Mutating a minibinder against a STAS/SEC14 domain protein

An arginine projected from a helix of the target, a STAS/SEC14 domain-containing protein from Pontibacter, and met three polar side chains of a 73-residue minibinder. Beside it lay a stretch of hydrophobic residues, with several acidic ones nearby.

Target sequence: MEGDVFVTIKSHQTYIEAKWSGHITSCDIITASRVYLSLMQTHDCPDKLLNDKTDVTGDWSDANDWMEFEWLPQAVFAGLRFMAHVYSSNMFSRLSARDLYLRVTPRLQMQNFNNREEGLHWLLTCLPSEQEEEVR

Starting binder: MDIKKKVIALPKKVKSFLKKGVSEEEAMKAAEEAQEEAKELVKGVDPEERAKLLREFFKELKKILKEIEKEKQ

Co-folded model of the target and the binder:
């Protein structure tokens, strides 16, 4: 059952929405995150990600080293700046998200939320810094 | 005191708190506070060493929290 991850990626005008469901392993996180990274590198993607794990179970924290050292530098280079993460009710999934937050901030402006509406509101009100508006 | 010893001691604080028969919400709050304290302790540490410390910290924390889930059955 550990391979039954489901993630749907939707493109909105100003943000990308990733909705996860099911029992998620660290391998699932890495696999899907490579796909999303590839998308950011080959398309003109918004700098905002709504990462919704409301319906997730599982401890995925073993992916966070890879996220910090492999995924994060490439995602930020590709233009990602803000991530709103929506918690599941699962204790270990919530703690995995908090560990990820500790790893990625402040290079990526990440915040964790208990519901999608609050996360989306925050995400849509994010503005790049004056320094980040310069040509890279 | 060695930063590693300080970081690894934080899960023991959570374990002591849990022995008082706290709710799952209180256990989660204690775990979150321990994560924040670990973050402050490793501030300024080289990223690769910091990742190792956080990994060891979280491994111990998860071990303790799994004991709570079993005791609630």
């Amino acid at each position: 059952m550990e391979g039954d991850v489901f993630v749907t990626i939707k493109s909105h005008q100003t943000y990308i929405e990733a909705k996860w469901s099911g029992h998620i392993t660290s391998c699932d996180i890495i696999t899907a995150s490579r796909v999303y990274l590839s998308l950011m590198q080959t398309h003109d993607c918004p700098d905002k990600l709504l990462n919704d794990k409301t319906d997730v179970t599982g401890d995925w924290s073993d992916a966070n080293d890879w996220m910090e050292f492999e995924w994060l530098p490439q995602a930020v280079f590709a233009g990602l700046r803000f991530m709103a993460h929506v918690y599941s009710s699962n204790m270990f999934s919530r703690l995995s998200a908090r560990d990820l937050y500790l790893r990625v901030t402040p290079r990526l402006q990440m915040q964790n939320f208990n519901n999608r509406e609050e996360g989306l509101h925050w995400l849509l009100t994010c503005l790049p810094s004056e320094q980040e508006e310069e040509v890279r | 005191m060695d930063i590693k010893k300080k970081v690894i001691a934080l899960p023991k604080k959570v374990k002591s708190f849990l022995k008082k028969g706290v709710s799952e919400e209180e256990a989660m709050k204690a775990a979150e506070e321990a994560q924040e304290e670990a973050k402050e302790l490793v501030k300024g540490v080289d990223p690769e060493e910091r990742a190792k410390l956080l990994r060891e910290f979280f491994k111990e924390l998860k071990k303790i929290l799994k004991e709570i889930e079993k005791e609630k059955q």

The binder's second helix faced that arginine, R98, and the target's M91, L95 and L102, while its third helix reached target F69, F92, D59, D65 and E68. All structures and binding changes here were computed, not measured. At each step, a script mutated the parent sequence, meaning the best design so far.

Step 1 was K39A, at a second-helix lysine resting on target L102. The mutation was predicted to stabilize the complex and was kept. Alanine still touched L102, suggesting that this hydrophobic contact had no need of a long, charged side chain.

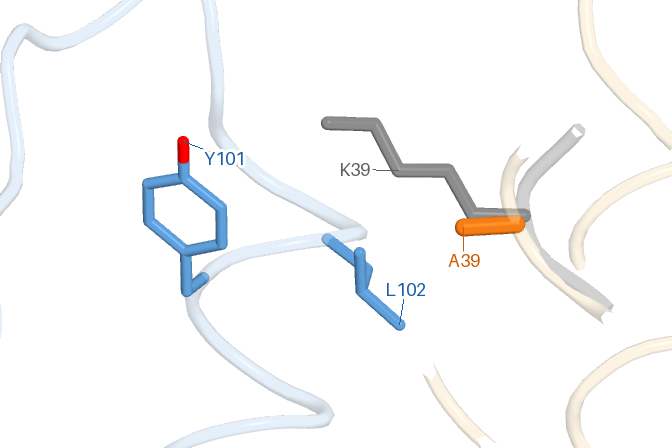
K39A beside target Y101 and L102, with the old side chain gray, the new one orange and target residues blue. Here and below, any dashes link polar atoms that lie close in one sampled model; the text counts only contacts that most of the models share.

Step 2, A39T+P47D+F58V, changed that alanine, a third-helix proline grazing target E68 and F69, and a phenylalanine against target S61 and L95. The model predicted destabilization, and the parent sequence stayed. T39 still met L102, D47 approached the like-charged E68, and V58 touched target D99 instead of L95. Repulsion and lost hydrophobic packing may both have contributed.

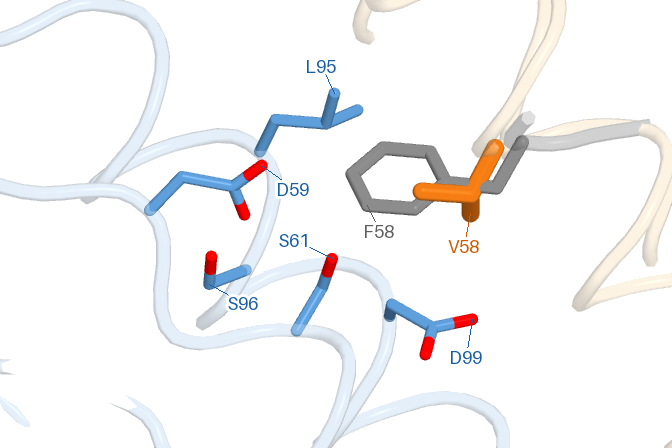
F58V with target S61, L95 and D99.

In step 3, E48R+F58M replaced the same phenylalanine and a glutamate lying on target F69. Predicted to stabilize the complex, both mutations were carried forward. R48 stayed on F69, M58 reached target L95 and D99, and binder L54 gained contact with target L102. Flexible methionine may have fitted better than the ring while retaining the reach that valine lacked.

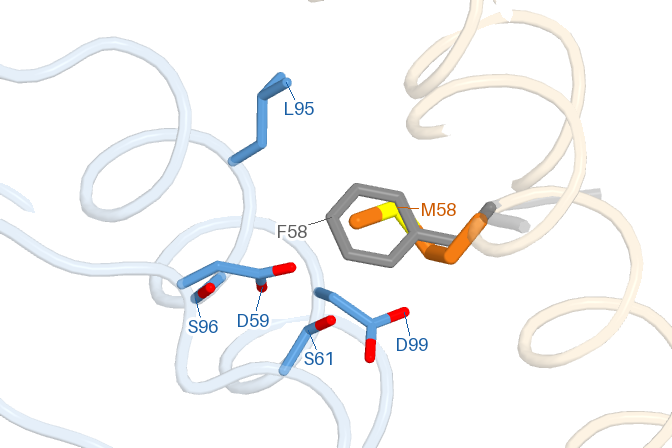
F58M with target S61, L95 and D99.

Step 4, R50D+E69M, altered an arginine salt-bridged to target E68 and a glutamate skimming target F92. The pair was predicted to destabilize the complex greatly and was dropped. D50 had no lasting partner, and M69 only brushed target M91. Turning a positive charge negative beside E68 was the likeliest cost.

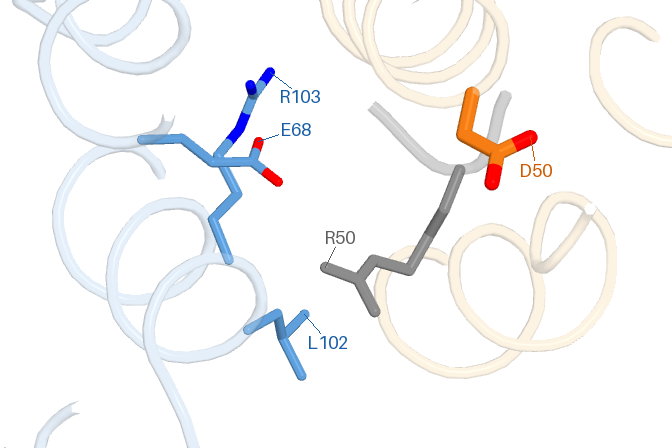
R50D near target E68 and R103.

Step 5 combined E32I+L65A. The glutamate had paired with target R94 and contacted R98, while the leucine had covered target M91 and F92. A large predicted destabilization ruled the pair out. I32 kept only its packing on R98, and A65 lost steady contact, so either missing polar bonds or an uncovered hydrophobic patch could have been responsible.

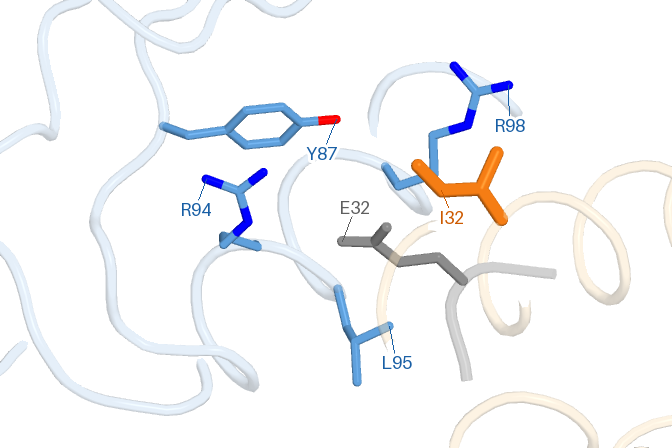
E32I facing target R94 and R98.

Step 6, E32V+R48E, revisited that glutamate and reverted the arginine on target F69. Predicted stability was about the same, so the parent sequence stood. V32 leaned on target R98, and E48 scarcely reached F69. The salt bridge to target R94 thus seemed dispensable, pointing to L65A as the likelier problem in step 5.

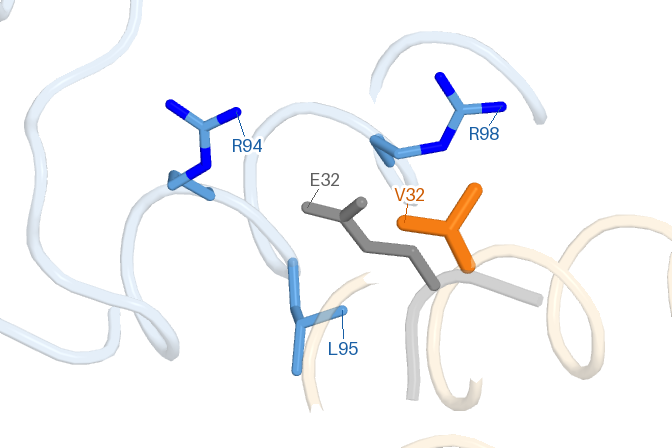
E32V facing target R94, L95 and R98.

In step 7, R55K+E69Q exchanged an arginine paired with target D65 and the glutamate at the edge of target F92. The model saw little difference, and neither was kept. Q69 settled against F92, and K55 preserved the salt bridge, suggesting that either positive side chain could serve.

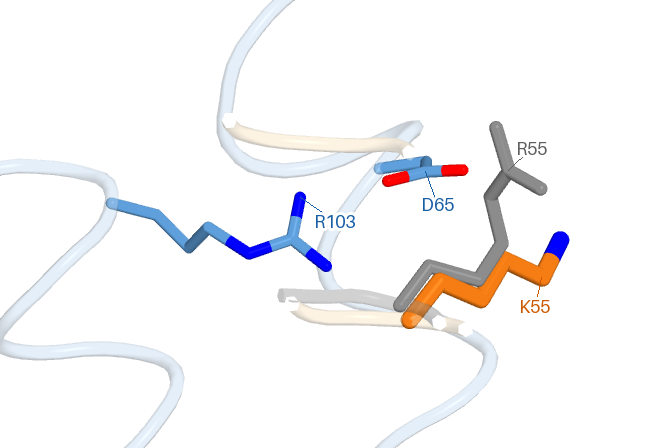
R55K near target D65 and R103.

Step 8, A31P+E32H, changed an alanine on target L95 and the glutamate beside target R94 and R98. The result was predicted to be roughly neutral and was set aside. H32 met target Y87 and R98, while P31 hardly touched L95. Proline usually strains a helix, and the contacts did not explain its tolerance here.

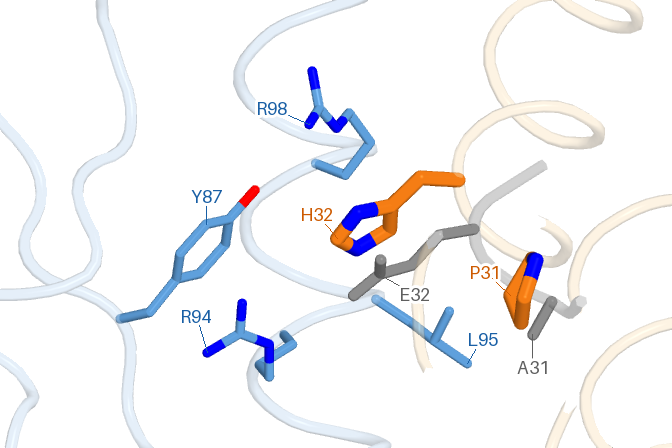
A31P+E32H with target Y87, R94, L95 and R98.

Step 9 was R48E+L65F, at the arginine on target F69 and the leucine on target M91 and F92. It was predicted to destabilize the complex and was discarded. F65 additionally reached target L95, but binder E32 and Q35 lost polar bonds to the target's arginines. Since R48E had appeared in a neutral pair, the bulky ring was the likelier cause, perhaps by shifting the binder.

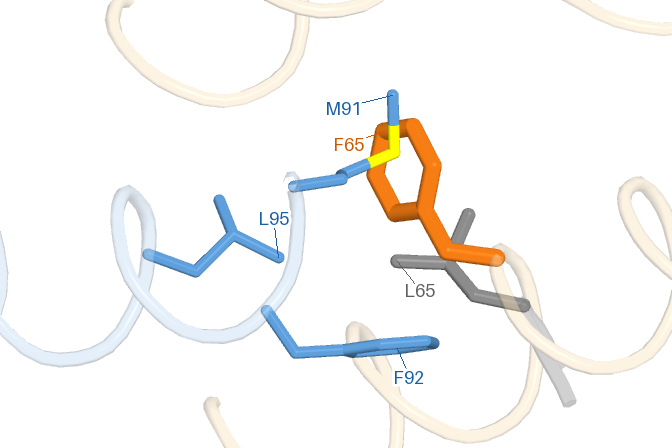
L65F against target M91, F92 and L95.

Step 10, L54A+R55L, removed a leucine touching target L102 and the arginine paired with target D65. The complex was predicted to be less stable, leaving the parent sequence in place. A54 only grazed target D99 and R103, and L55 target D62, probably poor compensation for the lost packing and salt bridge.

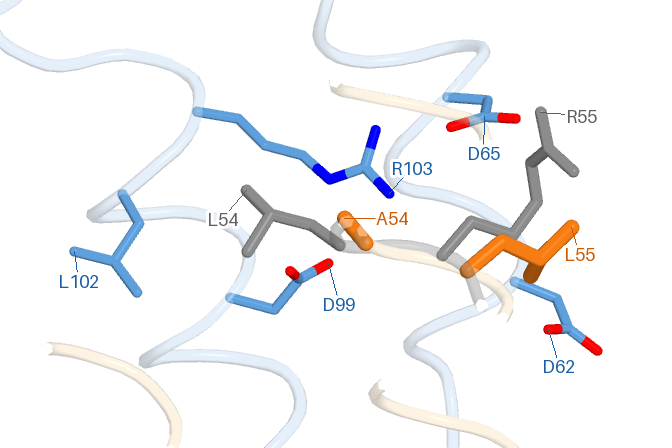
L54A+R55L among target D62, D65, D99, L102 and R103.

In step 11, M28K+R55N replaced a second-helix methionine on target M91 and R94, along with the same arginine. The pair was predicted to destabilize the complex severely and was rejected. No reliable binding arrangement emerged, so the new contacts were unknown. Plausibly, lysine suited neither hydrophobic M91 nor positive R94, while asparagine offered target D65 no charge.

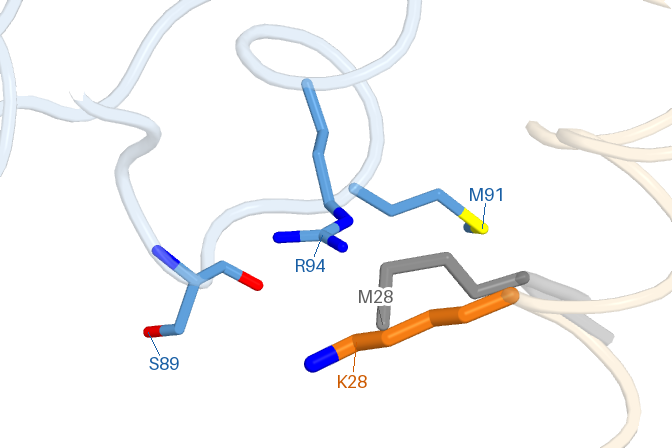
M28K, overlaid on the parent's pose, near target S89, M91 and R94.

Step 12, L10I+D46S+P47Y, changed a first-helix leucine and a loop aspartate, neither in steady contact with the target, and the proline near target E68 and F69. Together they were predicted to stabilize the complex and entered the parent sequence. Y47 lay against target R107, and binder R50 hydrogen-bonded to the backbone of target R103, despite nearing the positive R107. The tyrosine's broad ring may have extended the interface, although its effect was not isolated.

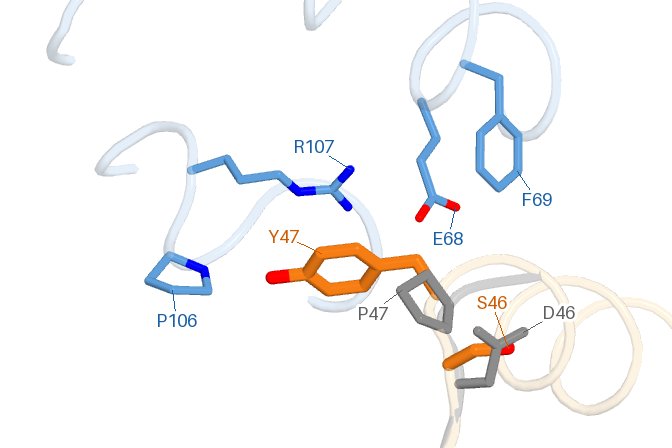
D46S+P47Y near target E68, F69, P106 and R107.

Step 13 was Q35D+L61A+K66R. The glutamine had hydrogen-bonded to target R98 and the L95 backbone, the leucine had skimmed L95, and the lysine had rested on target F92. Strong destabilization was predicted, and the set was dropped. D35 formed a salt bridge with R98 but lost the backbone bond, while A61 touched L95 and R66 stayed on F92. Binder M28, A31 and E32 also lost contacts, suggesting that the shorter aspartate unsettled the second helix.

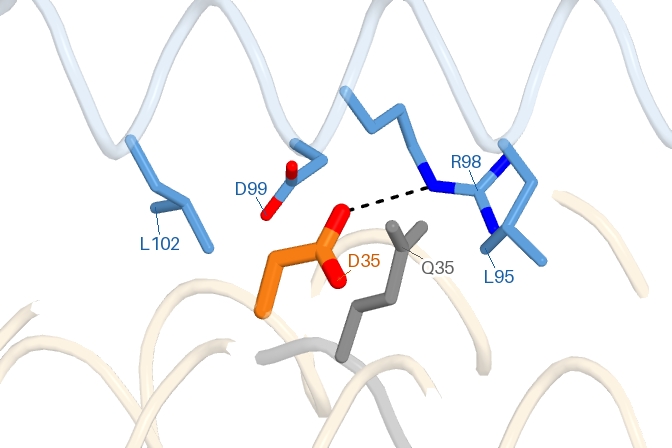
Q35D with target L95, R98 and L102.

Step 14, M28L+I68W, changed the methionine on target M91 and R94 and a third-helix isoleucine with no regular target partner. The model predicted that this would stabilize the complex, and both were adopted. L28 added target L95 to its contacts, W68 brushed M91, and binder E69 closed onto target F92. Fuller coverage of the hydrophobic patch was a plausible reason, with either mutation possibly contributing.

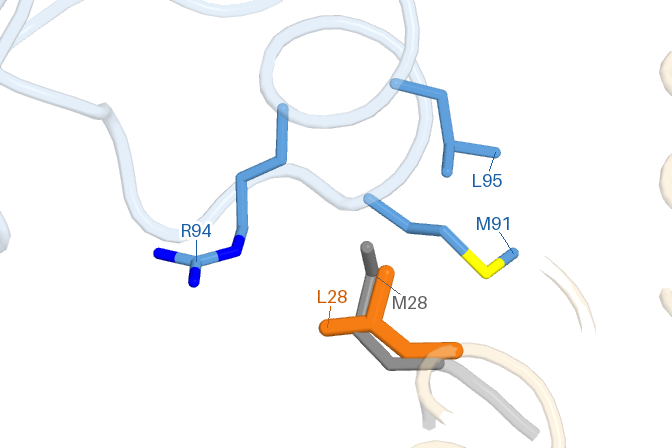
M28L against target M91, R94 and L95.

In step 15, R55K+K66R swapped the arginine on target D65 and the lysine that now met both target D59 and F92. Predicted stability hardly moved, and the parent sequence was retained. Both salt bridges survived, so charge apparently mattered more than which residue supplied it.

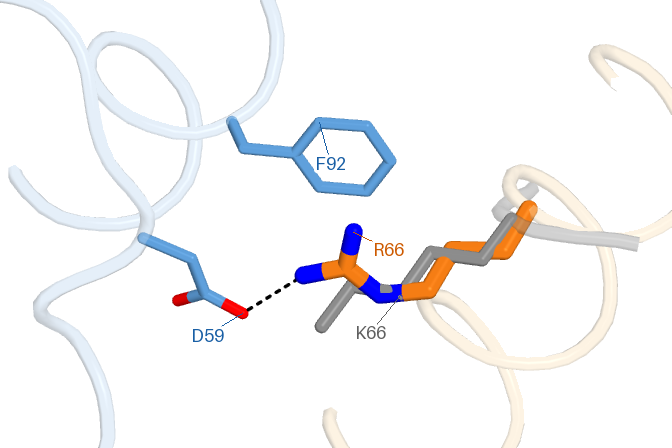
K66R with target D59 and F92.

Step 16, Y47Q+L65N+E69D, replaced the tyrosine on target R107 and two residues covering target M91 and F92. These mutations were predicted to destabilize the complex greatly and were not kept. Q47 turned to target E68 and F69, D69 lost steady contact, and N65 remained on the hydrophobic patch. A polar amide probably suited that surface poorly, though the other losses may have shared the cost.

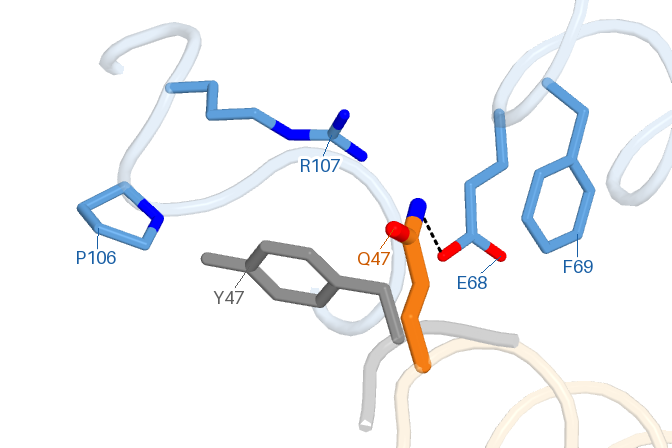
Y47Q near target E68, F69 and R107.

The best design came from step 14 and carried L10I+M28L+K39A+D46S+P47Y+E48R+F58M+I68W. Its interface was modelled with confidence, and its complex was predicted to be far more stable than the starting one.

Final binder: MDIKKKVIAIPKKVKSFLKKGVSEEEALKAAEEAQEEAAELVKGVSYRERAKLLREFMKELKKILKEWEKEKQ

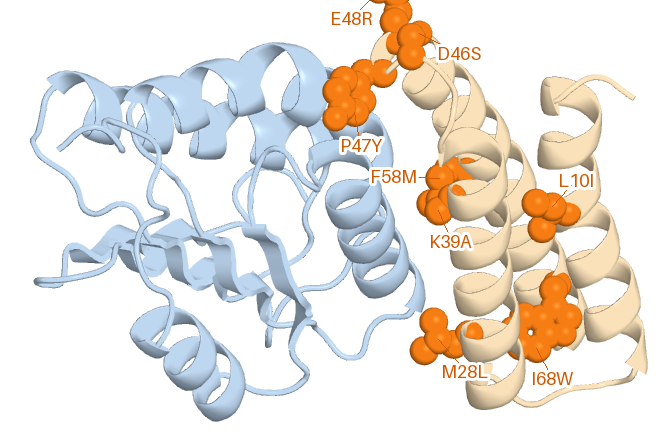
The final complex, with the target pale blue, the binder pale orange and the mutated side chains as orange spheres.

Most mutations were tested in groups, so the preferences at single positions remained inferences. The predictions favored medium-sized hydrophobic side chains over target M91, F92 and L95, namely leucine at binder positions 28 and 65 and methionine at 58. They also favored alanine at 39 against target L102 and, less certainly, tyrosine at 47 against target R107.

Around that core, they favored glutamine at binder position 35 for target R98 and the L95 backbone, arginine at 50 for target E68, and either positive residue at 55 and 66 for target D65 and D59. Binder E36 and K62 also formed salt bridges but were never varied, while position 32 tolerated valine and histidine. The predictions argued against acidic residues at binder positions 35, 47 and 50, lysine at 28, valine at 58, loss of the charge at 55, and a tiny, polar or aromatic replacement for the leucine at 65.